# Mutating an antibody against a Ysc84 domain protein

The target is a Ysc84 actin-binding domain-containing protein from Eubacteriales, possibly just one domain of it. The site spans strands bearing aromatic and positively charged side chains, along with neighboring loops.

Target sequence: MGFGFGAPCVPRIVALFDTYPIGATLRIGMDSGFWIGCFGGLQDGVALLTNAKLFSNVGTPIDGHRPVVRIPIRAITFVSQ

The binder is an antibody Fv, which starts as: VH: QVQLQESGPGLVKPSETLSLTCTVSGFSISTGNWHWVRQAPGKGLEWLGVINGSGEPDYNTPFTSRLTISVDTSKNQFSLKLSSVTAADTAVYYCARGEFTELEHWGQGTLVTVSS VL: EIVLTQSPDFQSVTPKEKVTITCRASQSVSLFVHWYQQKPDQSPKLLIKHTSELESGIPSRFSGSGSGTDFTLTINSLEAEDAATYYCQQFWDSPRTFGQGTKLEIK

A model of the two together, with the target as the first chain:
Amino acid sequence: MGFGFGAPCVPRIVALFDTYPIGATLRIGMDSGFWIGCFGGLQDGVALLTNAKLFSNVGTPIDGHRPVVRIPIRAITFVSQ
Amino acid sequence: QVQLQESGPGLVKPSETLSLTCTVSGFSISTGNWHWVRQAPGKGLEWLGVINGSGEPDYNTPFTSRLTISVDTSKNQFSLKLSSVTAADTAVYYCARGEFTELEHWGQGTLVTVSS
Amino acid sequence: EIVLTQSPDFQSVTPKEKVTITCRASQSVSLFVHWYQQKPDQSPKLLIKHTSELESGIPSRFSGSGSGTDFTLTINSLEAEDAATYYCQQFWDSPRTFGQGTKLEIK
């Protein structure tokens, strides 16, 4: 079971990730673009995406498919489904 | 309720520049990604390119030498210029908006005929 | 450039039947396909995002599936208003490309 069972001390971004089931397709933003992939959970402040692809801020696919990518939550600017 | 409307000349002579404007209402053009897509008569869809509100474009590879997409935030418009046109550029031209990779809102399209 | 080949090019269909349209990519595009509907003399309309995510306001008779190179759009109980041309689009690699389209007509 992951960090933060909805307790008041749960960081805001962690609580947001708790709203998504494992396997949901997520769009995860960073300063330079966004990832689209299948949510694999959150562990130790790192979000896991599988079958992930990076896109520029205009939605241009950037070279490099990632079967697994690990994204520190402090680098995340938004999460969307 | 984002609304997009294409405008520009419906007839362009070969070798000249095709110029279109998309007027956006209901949303600020500074948010979102603004696309041009065309469809030759009786044919399928062809993605031309995209620009964001900051003016950063990306173009479909065959068009990189002839295509310019621009944004004018003060008029809430974005535009397309396609130089050195031929009859192969005759098509219905659509503007569209997307937040990520999908094109969620489309204009009605405008036919541009390239003919001497 | 990734080529998307749809099948069939054209299909005459009867209301209430199940209709299946396929889209085959020239290389793997994982789950990175959208589907659009274009009714006669209208602009395209987004139906399905990222293989299987139904766009808001789209009837539940539409569904999408697939992965890798093979994708399917399904209309479980066709209605007359579904007469249109359907396009798959890949967004795996630049430039993003459309399939050639599948036209459905009511018989």

Binder residues carry H: for the heavy chain or L: for the light chain, while target residues have no prefix. Numbering runs sequentially along each chain. All structures and outcomes here are computational predictions, not measurements. Each step mutates the baseline, meaning the best design so far.

Step 1. L:Trp92Asp replaces a CDR-L3 tryptophan that rests against Lys53 and His65 and makes a backbone hydrogen bond to Lys53. The change seems to help predicted binding, and it joins the baseline. Aspartate gives up the packing against His65 but keeps the contacts with Lys53 and adds a salt bridge to it. Pairing with the lysine's charge is probably worth more than a large ring.

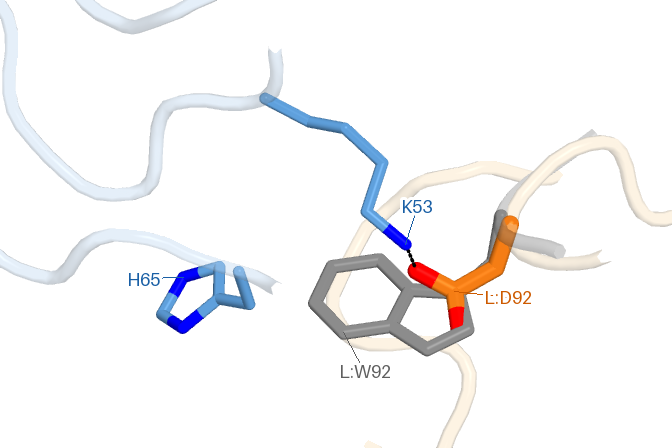
L:Trp92Asp beside Lys53 and His65, with the old side chain gray, the new one orange and target residues blue. Only one of the repeated predictions is pictured each time, with dashes for its possible hydrogen bonds; a bond that most other predictions lack is treated as absent in the text.

Step 2. L:Glu53Thr removes a CDR-L2 glutamate that forms a salt bridge with Arg27. Here predicted binding holds about steady, and the baseline stays. Threonine touches Gln81 instead, while H:Glu102 pairs with Arg27 and L:Lys49 hydrogen bonds to the Gln81 backbone. These contacts may offset the loss.

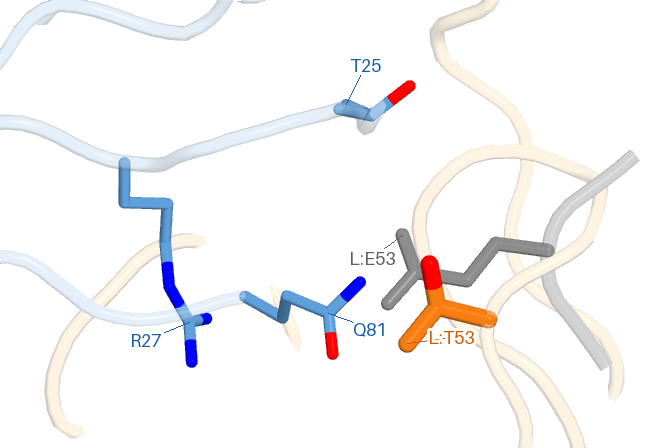
L:Glu53Thr with Thr25, Arg27 and Gln81.

Step 3. H:Phe100Asp swaps out a CDR-H3 ring that lies against Arg27, Phe34, Phe78 and Ser80. Modelled association is disfavored relative to the baseline. The variant cannot be placed reliably on the target, so there are no new contacts to read. Despite the nearby arginine, this largely aromatic patch probably suits a ring better than a small charged group.

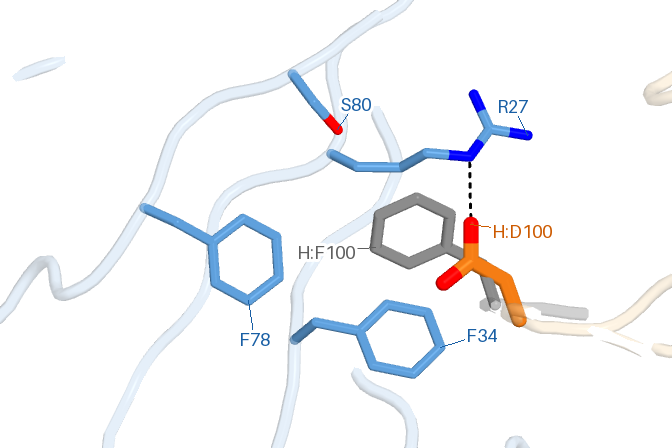
H:Phe100Asp with Arg27, Phe34, Phe78 and Ser80.

Step 4. L:Phe91Val shrinks a CDR-L3 residue that leans on Phe55. The mutation makes the binder more potent in the prediction and is carried forward. Valine only grazes Phe55 and Pro61, and L:Lys49 no longer sits close to the similarly charged Arg27. Less repulsion or less crowding could be responsible, since valine's own contacts do not explain the gain.

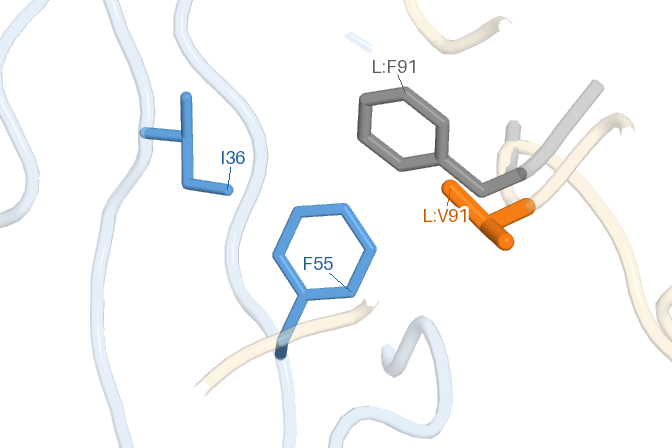
L:Phe91Val with Ile36 and Phe55.

Step 5. L:Asp92Leu replaces the aspartate that pairs with Lys53 and, in the current baseline, also hydrogen bonds to His65. This variant is predicted to associate far less readily. Leucine keeps the backbone hydrogen bond and the packing against Lys53, but loses the salt bridge and the bond to His65. Its shape resembles aspartate's, which suggests that the polar interactions are what count.

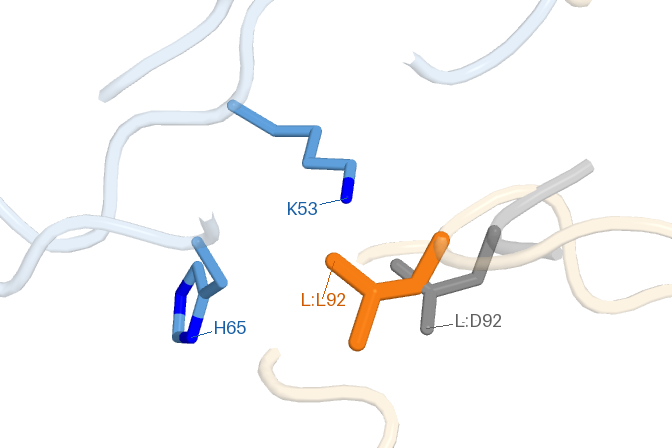
L:Asp92Leu with Lys53 and His65.

Step 6. L:Phe32Gly strips away a CDR-L1 side chain that touches Ile36, Lys53, Phe55 and His65. The change appears to hurt predicted binding badly. Glycine makes no lasting contact, and although L:Leu31 takes over several of the ring's partners, the salt bridge from L:Asp92 to Lys53 disappears. Glycine may loosen the loop and unsettle its neighbors.

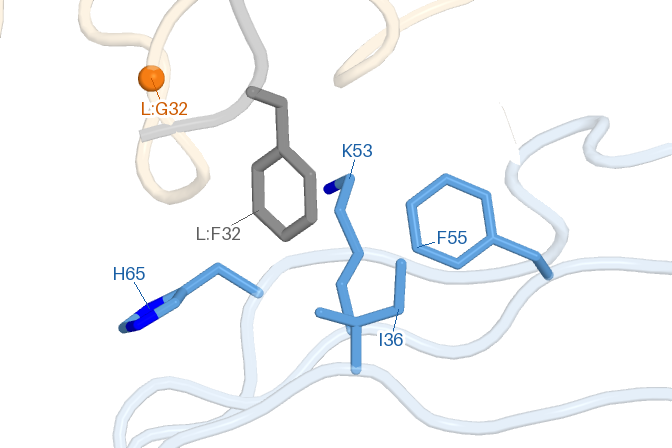
L:Phe32Gly with Ile36, Lys53, Phe55 and His65.

Step 7. L:Glu53Thr again removes the glutamate paired with Arg27, now in a baseline containing L:Val91. Here it lowers computed binding. Threonine finds no stable partner. H:Glu102 again picks up Arg27, but the Gln81 contacts of step 2 do not appear, and L:Lys49 brings its positive charge near the arginine. The cost of losing this glutamate apparently depends on how the surroundings compensate.

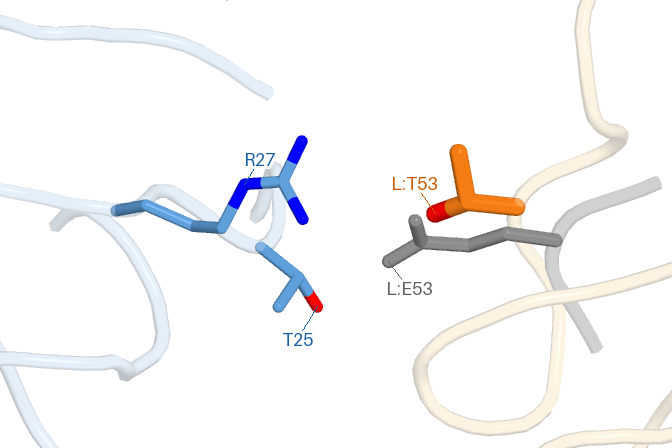
L:Glu53Thr with Thr25 and Arg27.

Step 8. H:Phe100Tyr and H:Thr101Ser alter adjacent CDR-H3 residues. The phenylalanine contacts Arg27, Phe34 and Phe78, and the threonine contacts Phe34, Phe55 and Gly59. For this double mutant, predicted association is less favorable than for the baseline. Tyrosine keeps the ring's partners, whereas serine retains only Phe55. Hydrogen bonds from H:Asn33 and L:Arg96 to the backbone of Asn57 and Val58, respectively, also vanish. Threonine's lost methyl group may matter, but neither mutation is tested alone.

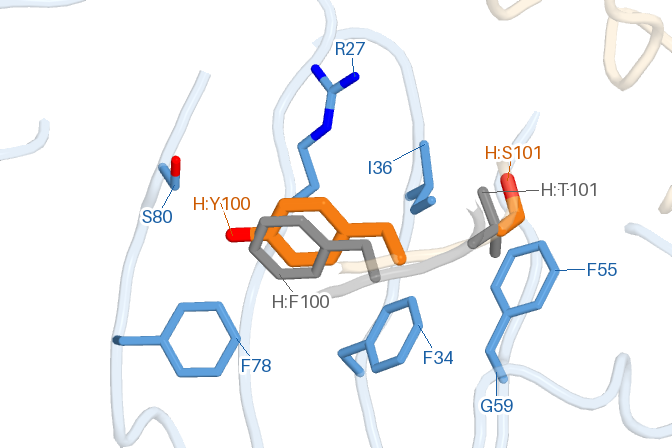
H:Phe100Tyr and H:Thr101Ser with target residues including Arg27, Phe34, Phe55, Gly59 and Phe78.

Step 9. L:Phe32Asn puts a small amide in place of the ring that meets Ile36, Lys53, Phe55 and His65. It leaves predicted potency about where it was, so the baseline is unchanged. Asparagine merely brushes Lys53, Phe55 and His65. L:Asp92 loses its packing against Lys53 but keeps the salt bridge. The ring thus seems dispensable, and glycine's penalty may owe more to flexibility or the broken salt bridge.

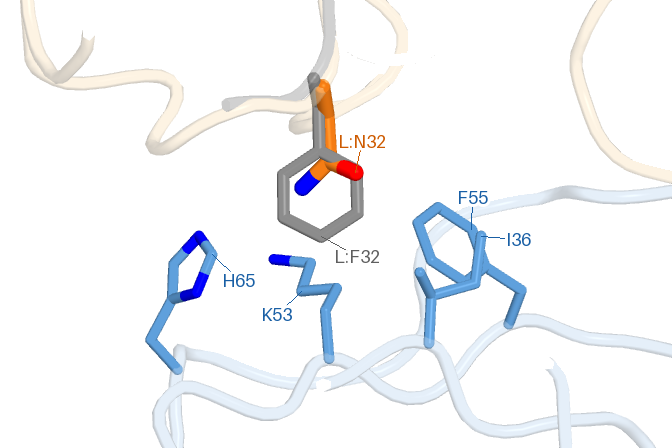
L:Phe32Asn with Ile36, Lys53, Phe55 and His65.

Step 10. H:Phe100Pro and L:Asp92Ser replace both the ring on Arg27, Phe34 and Phe78 and the aspartate that engages Lys53 and His65. The variant is expected to associate much less readily than the baseline. No dependable bound arrangement emerges. Proline could distort CDR-H3 and serine cannot form a salt bridge, but their effects cannot be separated.

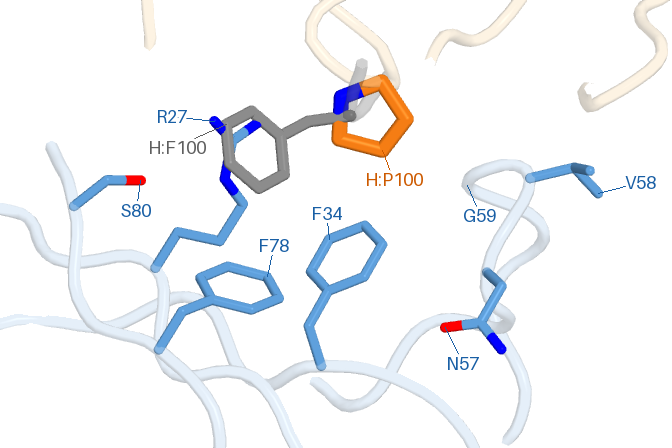
H:Phe100Pro with target residues including Arg27, Phe34, Val58 and Phe78.

Step 11. H:Asn52Gln lengthens a CDR-H2 side chain that sits against Val58. The change seems to do little to predicted binding and is not kept. Glutamine reaches Asn57 as well as Val58, so a similar amide appears to fit, with no evident benefit from the extra reach.

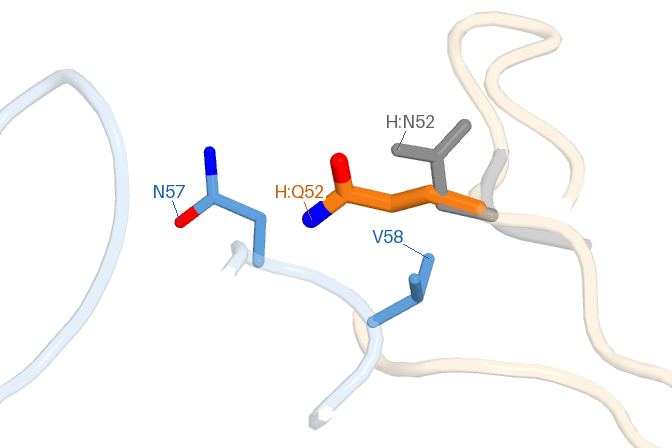
H:Asn52Gln with Asn57 and Val58.

Step 12. H:Asn52Ser shortens that same neighbor of Val58, while L:His50Phe replaces a CDR-L2 histidine resting on Thr25. Together they lower modelled binding. Serine hardly reaches Val58, and phenylalanine lies against Arg27 and Ile36 instead of Thr25. H:Glu102 pairs with Arg27, but L:Lys49 also comes close to it. Lost packing or charge repulsion could explain the result, and either mutation might be the cause.

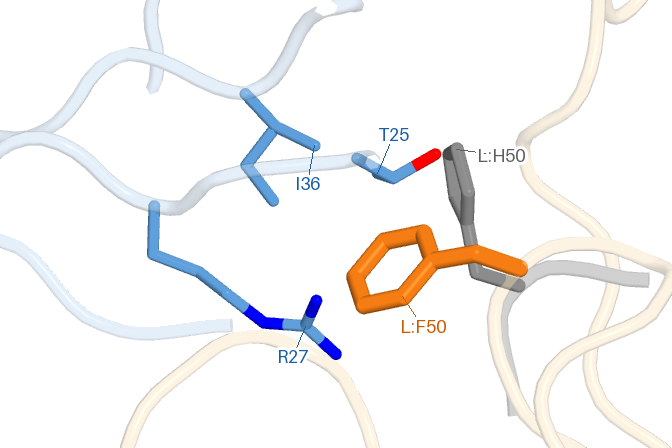
L:His50Phe with Thr25, Arg27 and Ile36.

Step 13. L:Asp92Trp puts the starting tryptophan back in place of the aspartate bonded to Lys53 and His65. Predicted association is disfavored relative to the baseline. Tryptophan lies against both residues and keeps the backbone hydrogen bond, but loses the salt bridge and the hydrogen bond to His65. As in steps 1 and 5, complementary charge seems to serve better here than hydrophobic bulk.

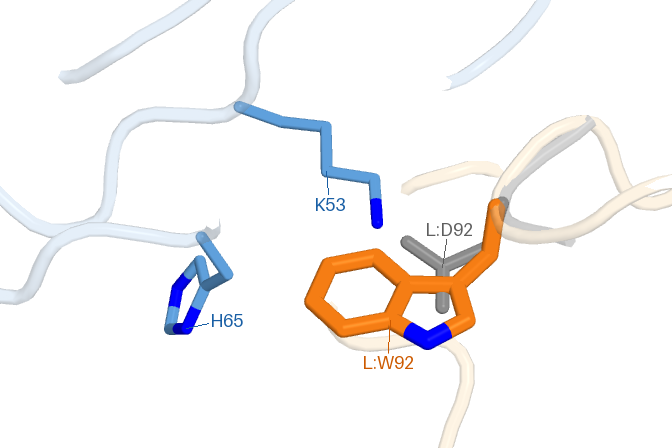
L:Asp92Trp with Lys53 and His65.

Step 14. H:Thr101Ile puts a larger, nonpolar side chain where threonine meets Phe34, Phe55 and Gly59. It renders the binder less potent in the model. Isoleucine keeps those partners and adds Ile36, so the contacts do not explain the decline. Threonine's size or its hydroxyl may suit the loop better.

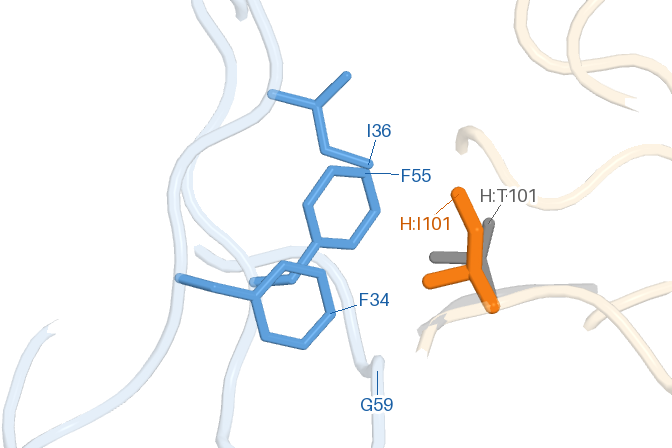
H:Thr101Ile with Phe34, Ile36, Phe55 and Gly59.

Step 15. H:Pro57Arg changes a CDR-H2 residue with no persistent target contact, and L:Phe32Tyr adds a hydroxyl to the ring on Ile36, Lys53, Phe55 and His65. This variant is predicted to associate more readily and becomes the baseline. Tyrosine no longer touches His65, but it keeps the other partners and hydrogen bonds to the Ile36 backbone. Arginine, like proline, makes no lasting contact. The new bond is a plausible reason for the gain, though an indirect effect of the arginine cannot be excluded.

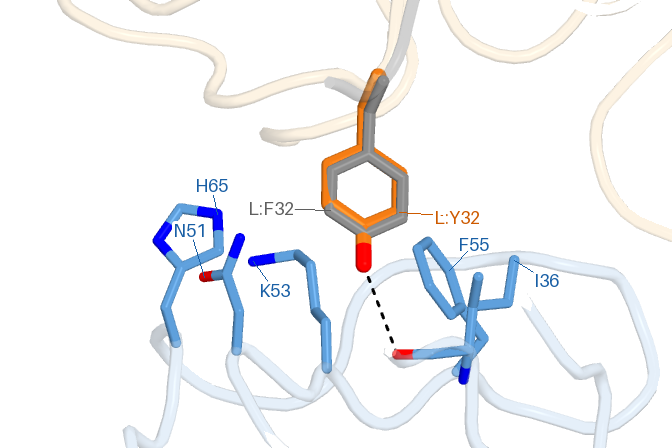
L:Phe32Tyr with Ile36, Asn51, Lys53, Phe55 and His65.

The best design overall carries L:Trp92Asp, L:Phe91Val, H:Pro57Arg and L:Phe32Tyr. Its predicted binding is far better than that of the start, and its interface is modelled with confidence.

Final sequence: VH: QVQLQESGPGLVKPSETLSLTCTVSGFSISTGNWHWVRQAPGKGLEWLGVINGSGERDYNTPFTSRLTISVDTSKNQFSLKLSSVTAADTAVYYCARGEFTELEHWGQGTLVTVSS VL: EIVLTQSPDFQSVTPKEKVTITCRASQSVSLYVHWYQQKPDQSPKLLIKHTSELESGIPSRFSGSGSGTDFTLTINSLEAEDAATYYCQQVDDSPRTFGQGTKLEIK

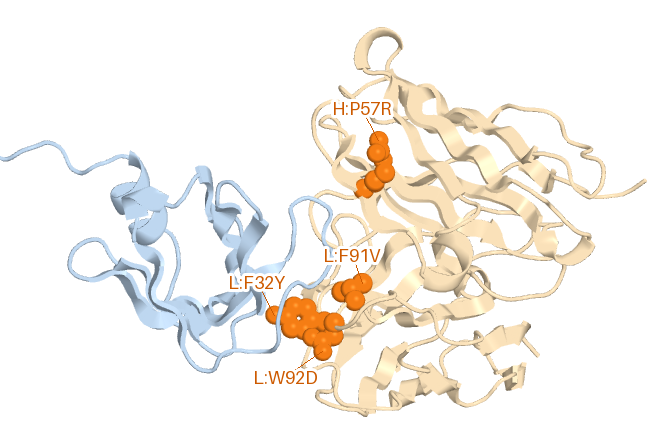
The whole final complex, with the target pale blue, the binder pale orange and side chains that differ from the start as orange spheres.

Against this target, the predictions favor acidic partners for its positive charges. The clearest case is L:Asp92, facing Lys53 and His65, where leucine and tryptophan both fare worse. L:Glu53 opposite Arg27 is also worth keeping, although its value depends on context. On the aromatic patch, they favor H:Phe100 against Phe34 and Phe78, with the modestly sized H:Thr101 reaching Phe55.

Nearby, the compact L:Val91 is preferred to phenylalanine. L:Tyr32 offers both packing and a hydrogen bond, though its benefit is seen only together with H:Arg57. The target loop from Asn57 to Thr60 is held by hydrogen bonds from H:Asn33, H:Glu56, H:Asp58 and L:Arg96, while H:Val50 and H:Asn52 sit against Val58. Of these, only H:Asn52 is varied, and it tolerates glutamine.

The predictions argue against glycine at L:32, aspartate at H:100 and isoleucine at H:101. Extra contact alone is a poor guide on this surface, where they tend to favor matched charges and side chains of a fitting size.